A minibinder for a bacterial class II aldolase/adducin N-terminal domain-containing protein

The target had this sequence: MLKEKILEIGQKIAQSGMVAGTWGNISAWDSDRNGYWITPSGMDYFSLKEEDLVLLSMDNTVLEGKRKPSSELLLHGEIYKQRPDVQGIVHTHSPFATAHAVSRLPLPGIVEDLVMIAGGQVAVARYELPGTLELALSAVQALEDKNAVFLANHGLVGVGFSLAEAFKVCQVVEKSAQIHIMSRLLGEPAALSPEDIQIMRRAYQESYGQRA

The starting binder, 93 residues long, had this one: GEDFDEIIRALQELVKQLMDDGGMPKPDADALLAVLDALRDSDRELRRRERDDDDDSEERRAARRAQRQYLQNAAWMILAVLLKMLREHERNQ

Structure prediction before any mutation:
Amino acid sequence: MLKEKILEIGQKIAQSGMVAGTWGNISAWDSDRNGYWITPSGMDYFSLKEEDLVLLSMDNTVLEGKRKPSSELLLHGEIYKQRPDVQGIVHTHSPFATAHAVSRLPLPGIVEDLVMIAGGQVAVARYELPGTLELALSAVQALEDKNAVFLANHGLVGVGFSLAEAFKVCQVVEKSAQIHIMSRLLGEPAALSPEDIQIMRRAYQESYGQRA
Amino acid sequence: GEDFDEIIRALQELVKQLMDDGGMPKPDADALLAVLDALRDSDRELRRRERDDDDDSEERRAARRAQRQYLQNAAWMILAVLLKMLREHERNQ
Repeated sequence: MLKEKILEIGQKIAQSGMVAGTWGNISAWDSDRNGYWITPSGMDYFSLKEEDLVLLSMDNTVLEGKRKPSSELLLHGEIYKQRPDVQGIVHTHSPFATAHAVSRLPLPGIVEDLVMIAGGQVAVARYELPGTLELALSAVQALEDKNAVFLANHGLVGVGFSLAEAFKVCQVVEKSAQIHIMSRLLGEPAALSPEDIQIMRRAYQESYGQRA
Repeated sequence: GEDFDEIIRALQELVKQLMDDGGMPKPDADALLAVLDALRDSDRELRRRERDDDDDSEERRAARRAQRQYLQNAAWMILAVLLKMLREHERNQ
């Protein structure tokens, strides 16, 4: 069930065009196991089977699985530690999000869909080497209470109360990143006020709970 | 494939021309060049997978078609905006 959902979302990510090759990784929290399932290093999403997933503890100890887990496991583990509301994490290298990451350009709250699902501006975490605890801490610091963060010179992390929501975060951020870059060329994009963002975010959270 | 590389190069040259002529601020040009690099890199990886993947299932082919369509649509949108900017810059000369 949970592992089947991870495989399903991985295939949707691959079909969306948001991941090139084996890059990117996803994870989901398992409350019964007090740990998280993560994709293995170096396998494409169409080839993954349930036995390829790796279960890690909160201390990033392998609890189950024979594959080498994603080299970015520390990033996922630290987010779950600091954000107990997060049940799913999607990390991608989609083009417009990556352009923000390499330009170290935040994505302001300029699109209603973005502020509703991500909670506001998408910040850029300070550059740190991939696979390190320093990167994980930088990402969590920049993420704050939002659901998306750019990793400088790297890519995008989306989080959510489910893996499906985390994937939707990444989709909306990529679309909004495209709009942002184009709007800067057309004129001066205007961010929504903090008050309007909060109103829309609250309405989204209340409405989503009724739809789920 | 190789046609997409040529499209990206042409777009990059147009960005540089607009920047050099004062029609686009350097930070905006740099951001757009980063997008164009990312699109090219994505297309090159897509072409590598087409050559190298041992399993060429319909699911994999469909994903590659979707990725290609996404990249092409992004390139067309960038071109449309650059042509608008070029026209505005020329009008202001």

The site combined a largely nonpolar helical surface, including target P95, F96, A99, M182, L185 and L186, with a loop at G17 to G21 and a patch formed by D44, F46 and S47. The binder met it mainly with its second and third helices. All structures and binding effects described here were predicted by computation, and none was measured. Each candidate was made from the best design so far, the incumbent, and compared with it.

The first candidate carried L32->F/E45->K/R49->Q, and predicted affinity decreased sharply. On the binder's second helix, L32 had rested against target L185, while E45 and R49 met target A20 and G21. The candidate could not be placed reliably, and the effect of added bulk could not be separated from that of altered charge.

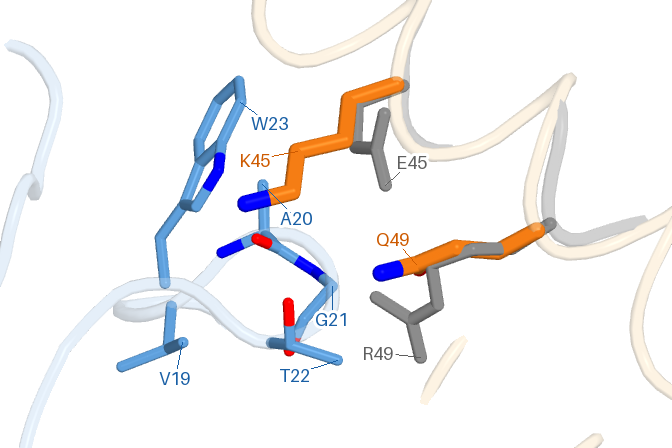
E45->K and R49->Q overlaid on the incumbent's pose near target V19 to W23, with old side chains gray, new ones orange and target residues blue. Here and below, any dashes link polar atoms that lie close in one sampled model; the text goes by what most predictions agree on, which may be fewer bonds.

With D28->E/L32->Y/E45->Q, the predicted effect was strongly negative. The mutations lengthened the acid that had formed a salt bridge with target R184, put a ring where leucine had met target L185, and removed a charge beside target A20. No dependable binding mode emerged to show which mattered.

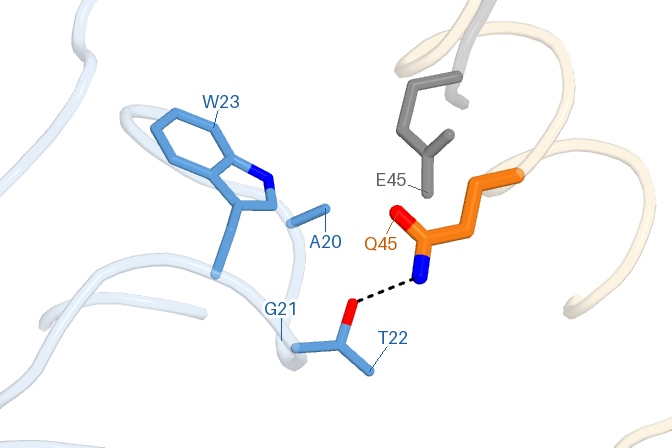
E45->Q beside target A20, G21, T22 and W23.

E45->P alone decreased predicted affinity. The glutamate had touched target A20, whereas the proline's contacts were uncertain. Proline lacks the amide hydrogen that a helix uses for backbone bonding, so it may have distorted the second helix.

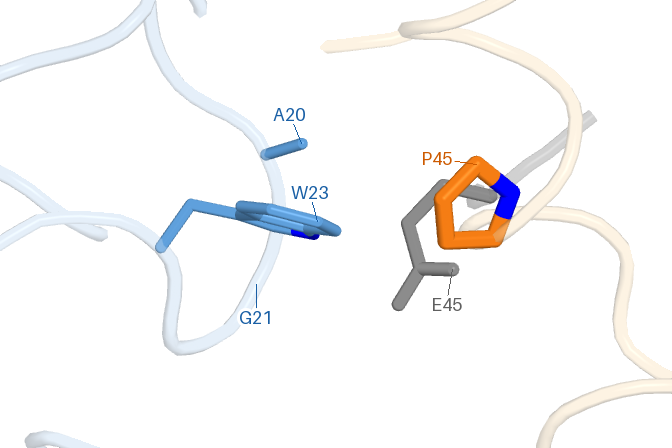
E45->P with target A20, G21 and W23.

On the third helix, R60->I made the modelled interface deteriorate. Arginine had formed a salt bridge with target D44, lain against F46 and hydrogen-bonded to S47. Isoleucine could offer only nonpolar contact, a likely reason why the candidate found no clear position on the target.

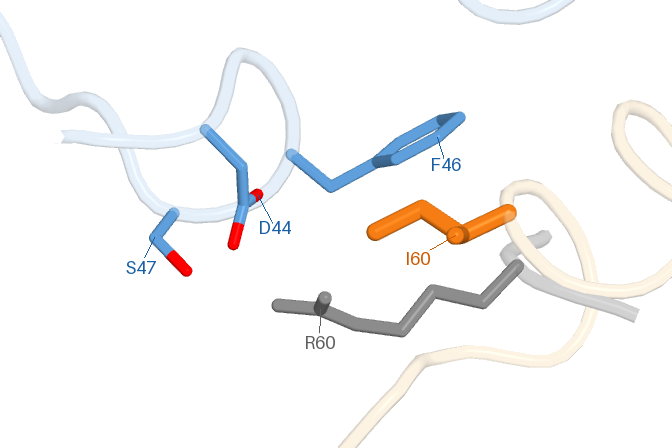
R60->I overlaid on the incumbent's pose near target D44, F46 and S47.

The predicted effect of L32->P was negative. Leucine's contact with target L185 gave way to an uncertain arrangement. Proline probably both reduced the nonpolar surface available and strained the second helix.

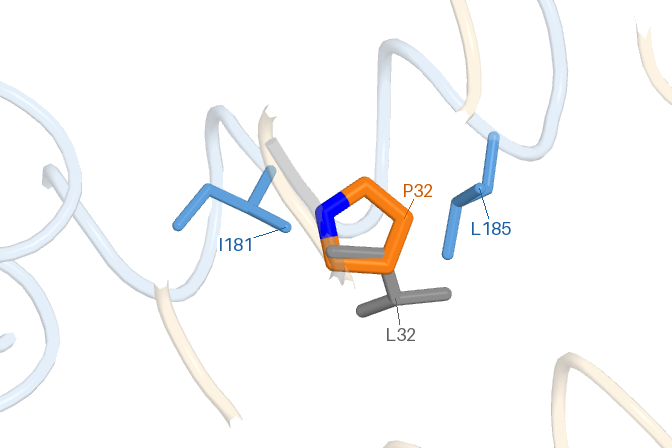
L32->P beside target I181 and L185.

The next candidate combined L39->K/R60->A/L71->I, and the modelled interface deteriorated greatly. Binder L39 had lain against target P95, which binder L71 only grazed. Lysine brought charge to that nonpolar contact, while alanine removed the arginine's reach to target D44, F46 and S47. Either could have been costly, but no reliable complex was obtained.

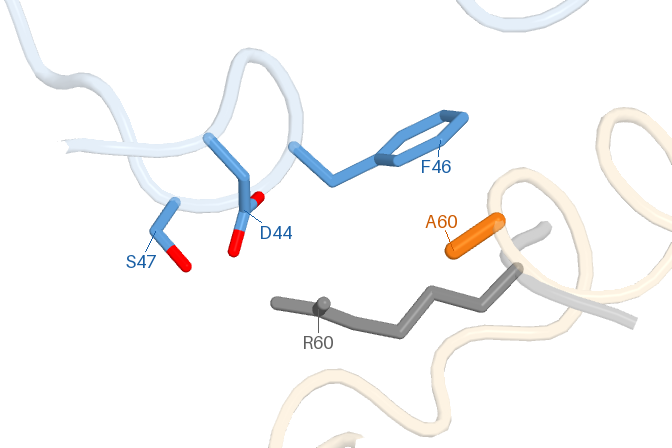
R60->A overlaid on the incumbent's pose near target D44, F46 and S47.

For R49->K/Y70->F/I78->F, predicted affinity fell steeply. Binder R49 had met target G21, and binder I78 had just brushed target M182. Binder Y70 had sat against target P95 and E174, hydrogen-bonding to the latter. Phenylalanine lacks the hydroxyl for that bond, although with simultaneous mutations and no trustworthy placement this was only one possible cause.

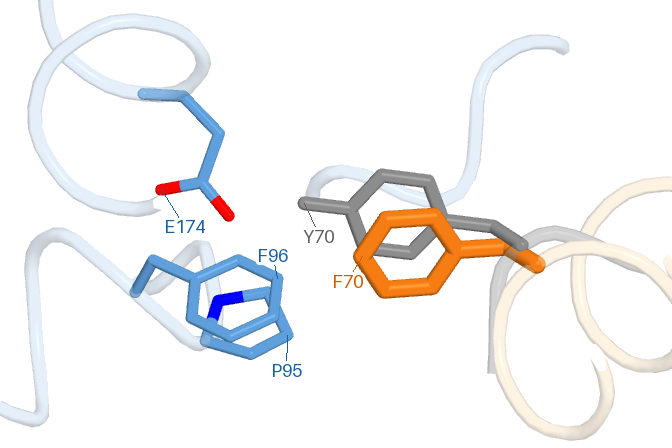
Y70->F among target P95, F96 and E174.

V35->W had a strongly negative predicted effect. Valine on the second helix had fitted against target F96 and A99. The tryptophan candidate had no well-defined binding mode, suggesting too little room there for an indole ring.

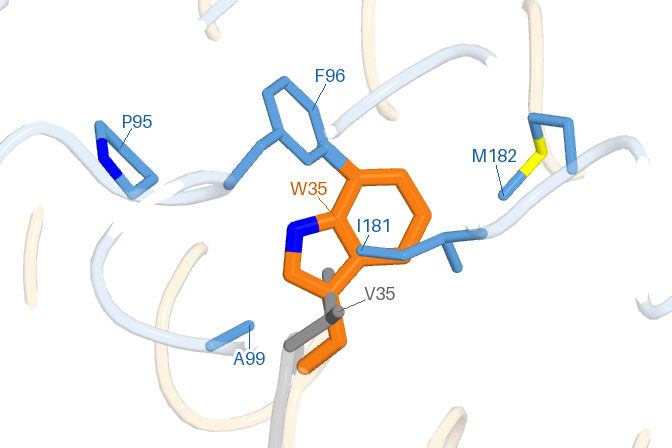
V35->W with target P95, F96, A99, I181 and M182.

With R60->T, predicted affinity decreased. The candidate could not be positioned with confidence. Threonine can hydrogen-bond, but it is short and neutral. Like the isoleucine result, this suggested that target D44, F46 and S47 favored a long, positively charged partner.

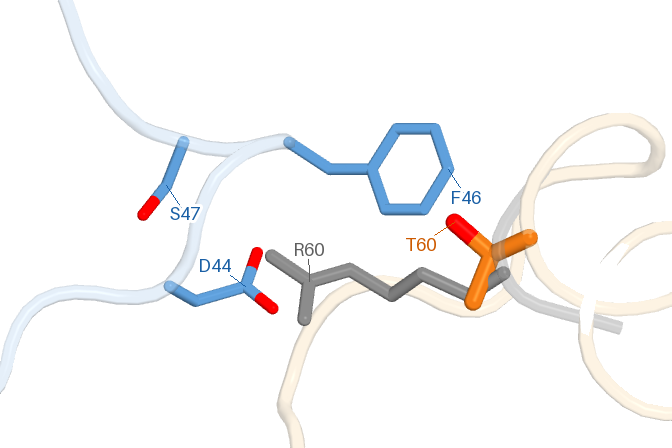
R60->T beside target D44, F46 and S47.

E59->P came next, and the modelled interface improved greatly. Proline touched target F46, as glutamate had. Elsewhere, binder A38 gained contact with target T98, and binder Y70 with target G17 and M18. Position 59 lay near the start of the third helix, where proline is more easily accommodated, so it may have steadied the backbone. Removing an acid near target D44 may also have helped. This candidate became the incumbent.

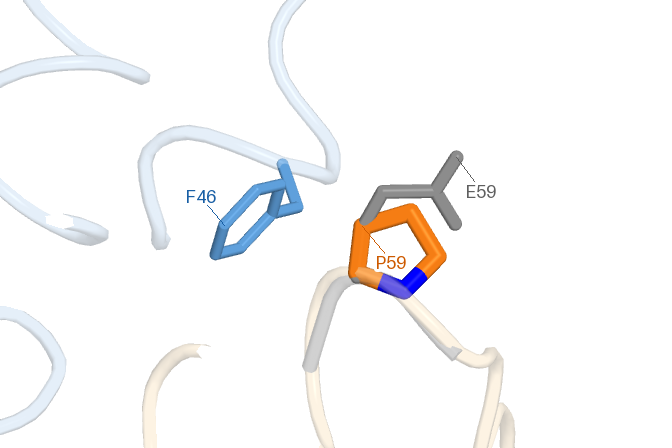
E59->P beside target F46.

Adding A63->F sharply decreased predicted affinity. Alanine on the third helix had sat against target F46, and its replacement left the binder without a reliable placement. The methyl group probably allowed a close approach that a ring obstructed.

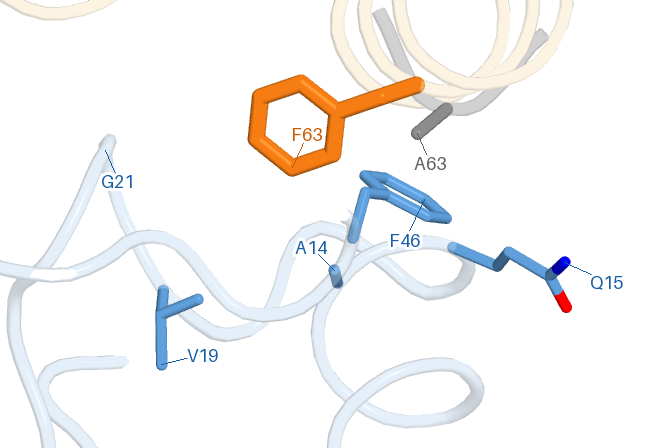
A63->F among target A14, Q15, V19, G21 and F46.

The predicted effect of M85->R was strongly negative. Late in the third helix, methionine had rested on target L185, whereas arginine hydrogen-bonded to that residue's backbone. Binder I78 gained contact with target M182, but binder A38 lost target T98. The new bond apparently did not repay the loss of nonpolar packing.

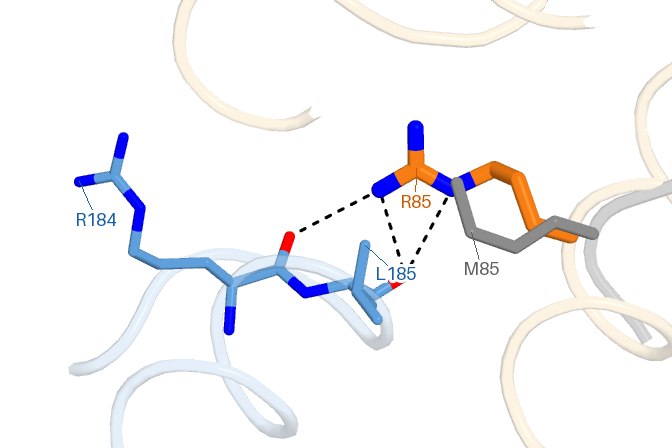
M85->R near target R184 and L185.

With E45->R, the modelled interface deteriorated markedly. Glutamate had contacted target A20 and W23 in the incumbent, while arginine met G21 instead. Binder A63 gained target Q15, but binder A38, Q67 and Y70 lost packing against target T98, G17 and E174, respectively. The longer, oppositely charged side chain seemed to disturb the fit well beyond its own position.

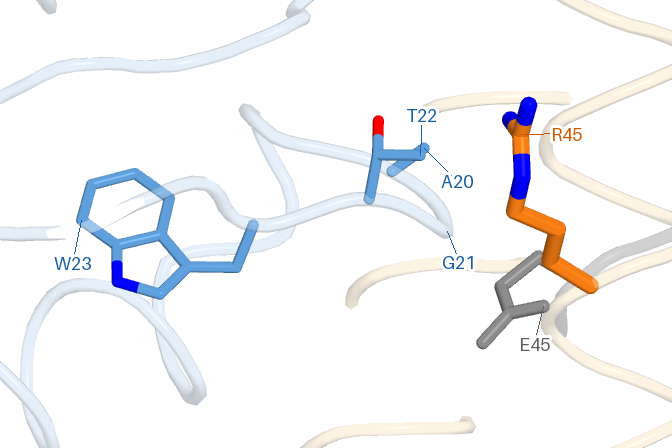
E45->R beside target A20, G21, T22 and W23.

K84->R brought a large decrease in predicted affinity. Both side chains touched target L186, so the local contact did not explain it. Farther away, binder Q67 lost its hydrogen bond to the target V19 backbone and binder Y70 lost target G17. Binder E45 also traded target W23 for G21, and binder A63 gained target Q15, suggesting a shift along the target loop.

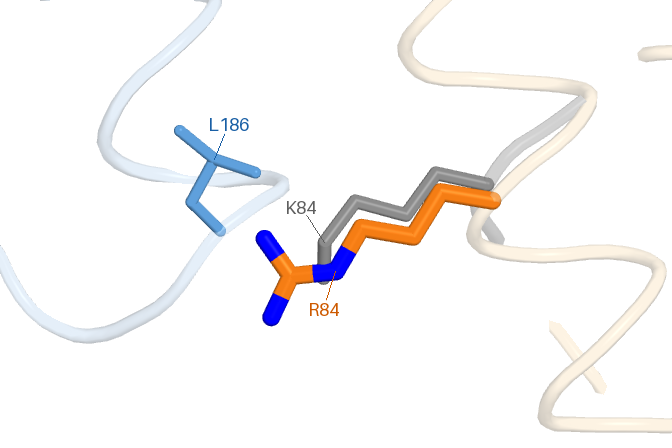
K84->R beside target L186.

For Q67->A, the predicted effect was strongly negative. Alanine on the third helix kept contact with target G17 but lost glutamine's packing and backbone hydrogen bond at V19. Binder Y70 lost target G17 and M18, and binder A38 lost target T98, although binder A63 gained target Q15. The hydrogen bond had probably helped hold the helix against the loop.

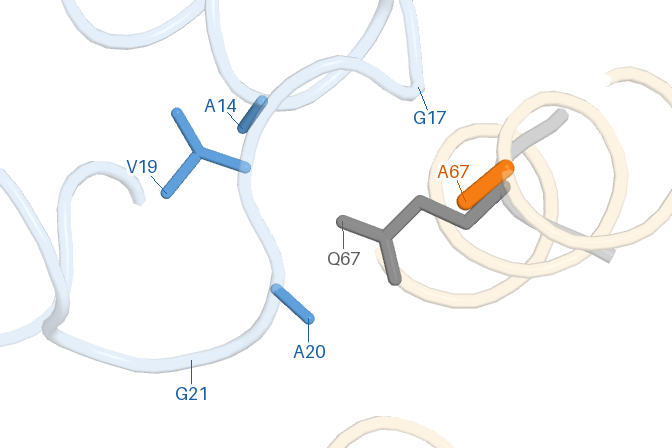
Q67->A with target A14, G17, V19, A20 and G21.

On the second helix, S42->Q increased predicted affinity. Serine had scarcely reached target A20, W23 and P95. Glutamine settled against A20 and P95 and hydrogen-bonded to the backbone of target H93, its extra length apparently bridging a gap. The mutation joined E59->P in the incumbent.

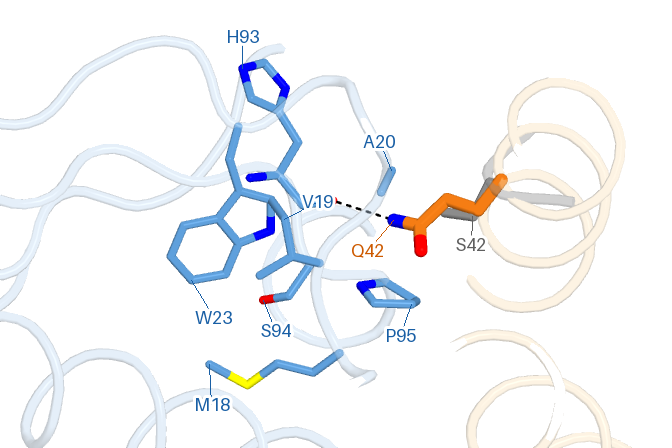
S42->Q among target A20, W23, H93, P95 and their neighbors.

With A31->V/A38->I/Q67->S, the modelled interface improved. Valine packed against target L105 and I181, which alanine had only skimmed. Isoleucine extended position 38's contact from target P95 to T98 and A99. Serine gave up target A20 but kept G17 and, unlike alanine, the bond to the V19 backbone. Binder D28, L46 and M77 gained target L185, A20 and F96, respectively, while binder A34 lost target A99 and V102. Fuller nonpolar packing was a plausible explanation, but no single mutation could be credited. All three were kept.

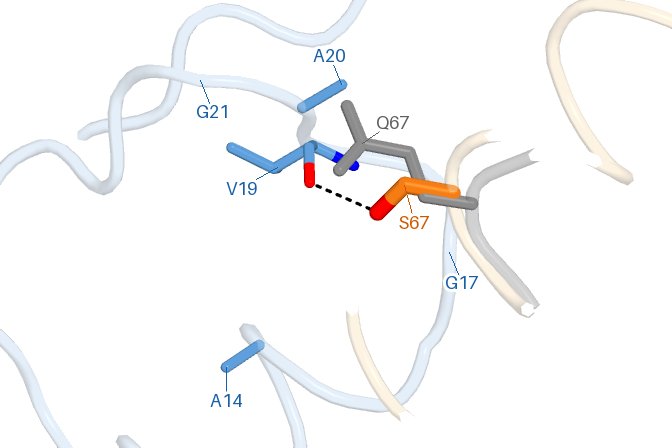
Q67->S with target A14, G17, V19, A20 and G21.

The best design overall carried A31->V/A38->I/S42->Q/E59->P/Q67->S. Its interface was confidently modelled, and its predicted affinity was far above that of the start.

Its sequence was: GEDFDEIIRALQELVKQLMDDGGMPKPDADVLLAVLDILRDQDRELRRRERDDDDDSEPRRAARRASRQYLQNAAWMILAVLLKMLREHERNQ

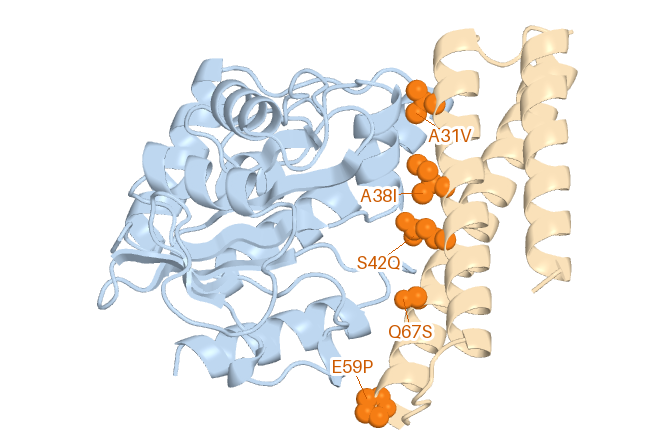
The final complex, with the target pale blue, the binder pale orange and side chains that differ from the start as orange spheres.

The predictions favored a binder that covered the target's nonpolar helical surface with well-fitted side chains: V31, L32, V35, I38 and L39 on its second helix, and A74, M77, V81 and M85 on its third. They also favored specific polar partners: arginine at 60 for target D44, F46 and S47, glutamine at 42 for the target H93 backbone, and a hydrogen-bonding side chain at 67 for the target V19 backbone. Binder D28 and Y70 kept their links to target R184 and E174, though neither was mutated alone. Proline suited binder position 59 but not 32 or 45. The predictions argued against large rings at binder positions 35 and 63, shorter neutral residues at 60, alanine at 67, and arginine at 45, 84 or 85.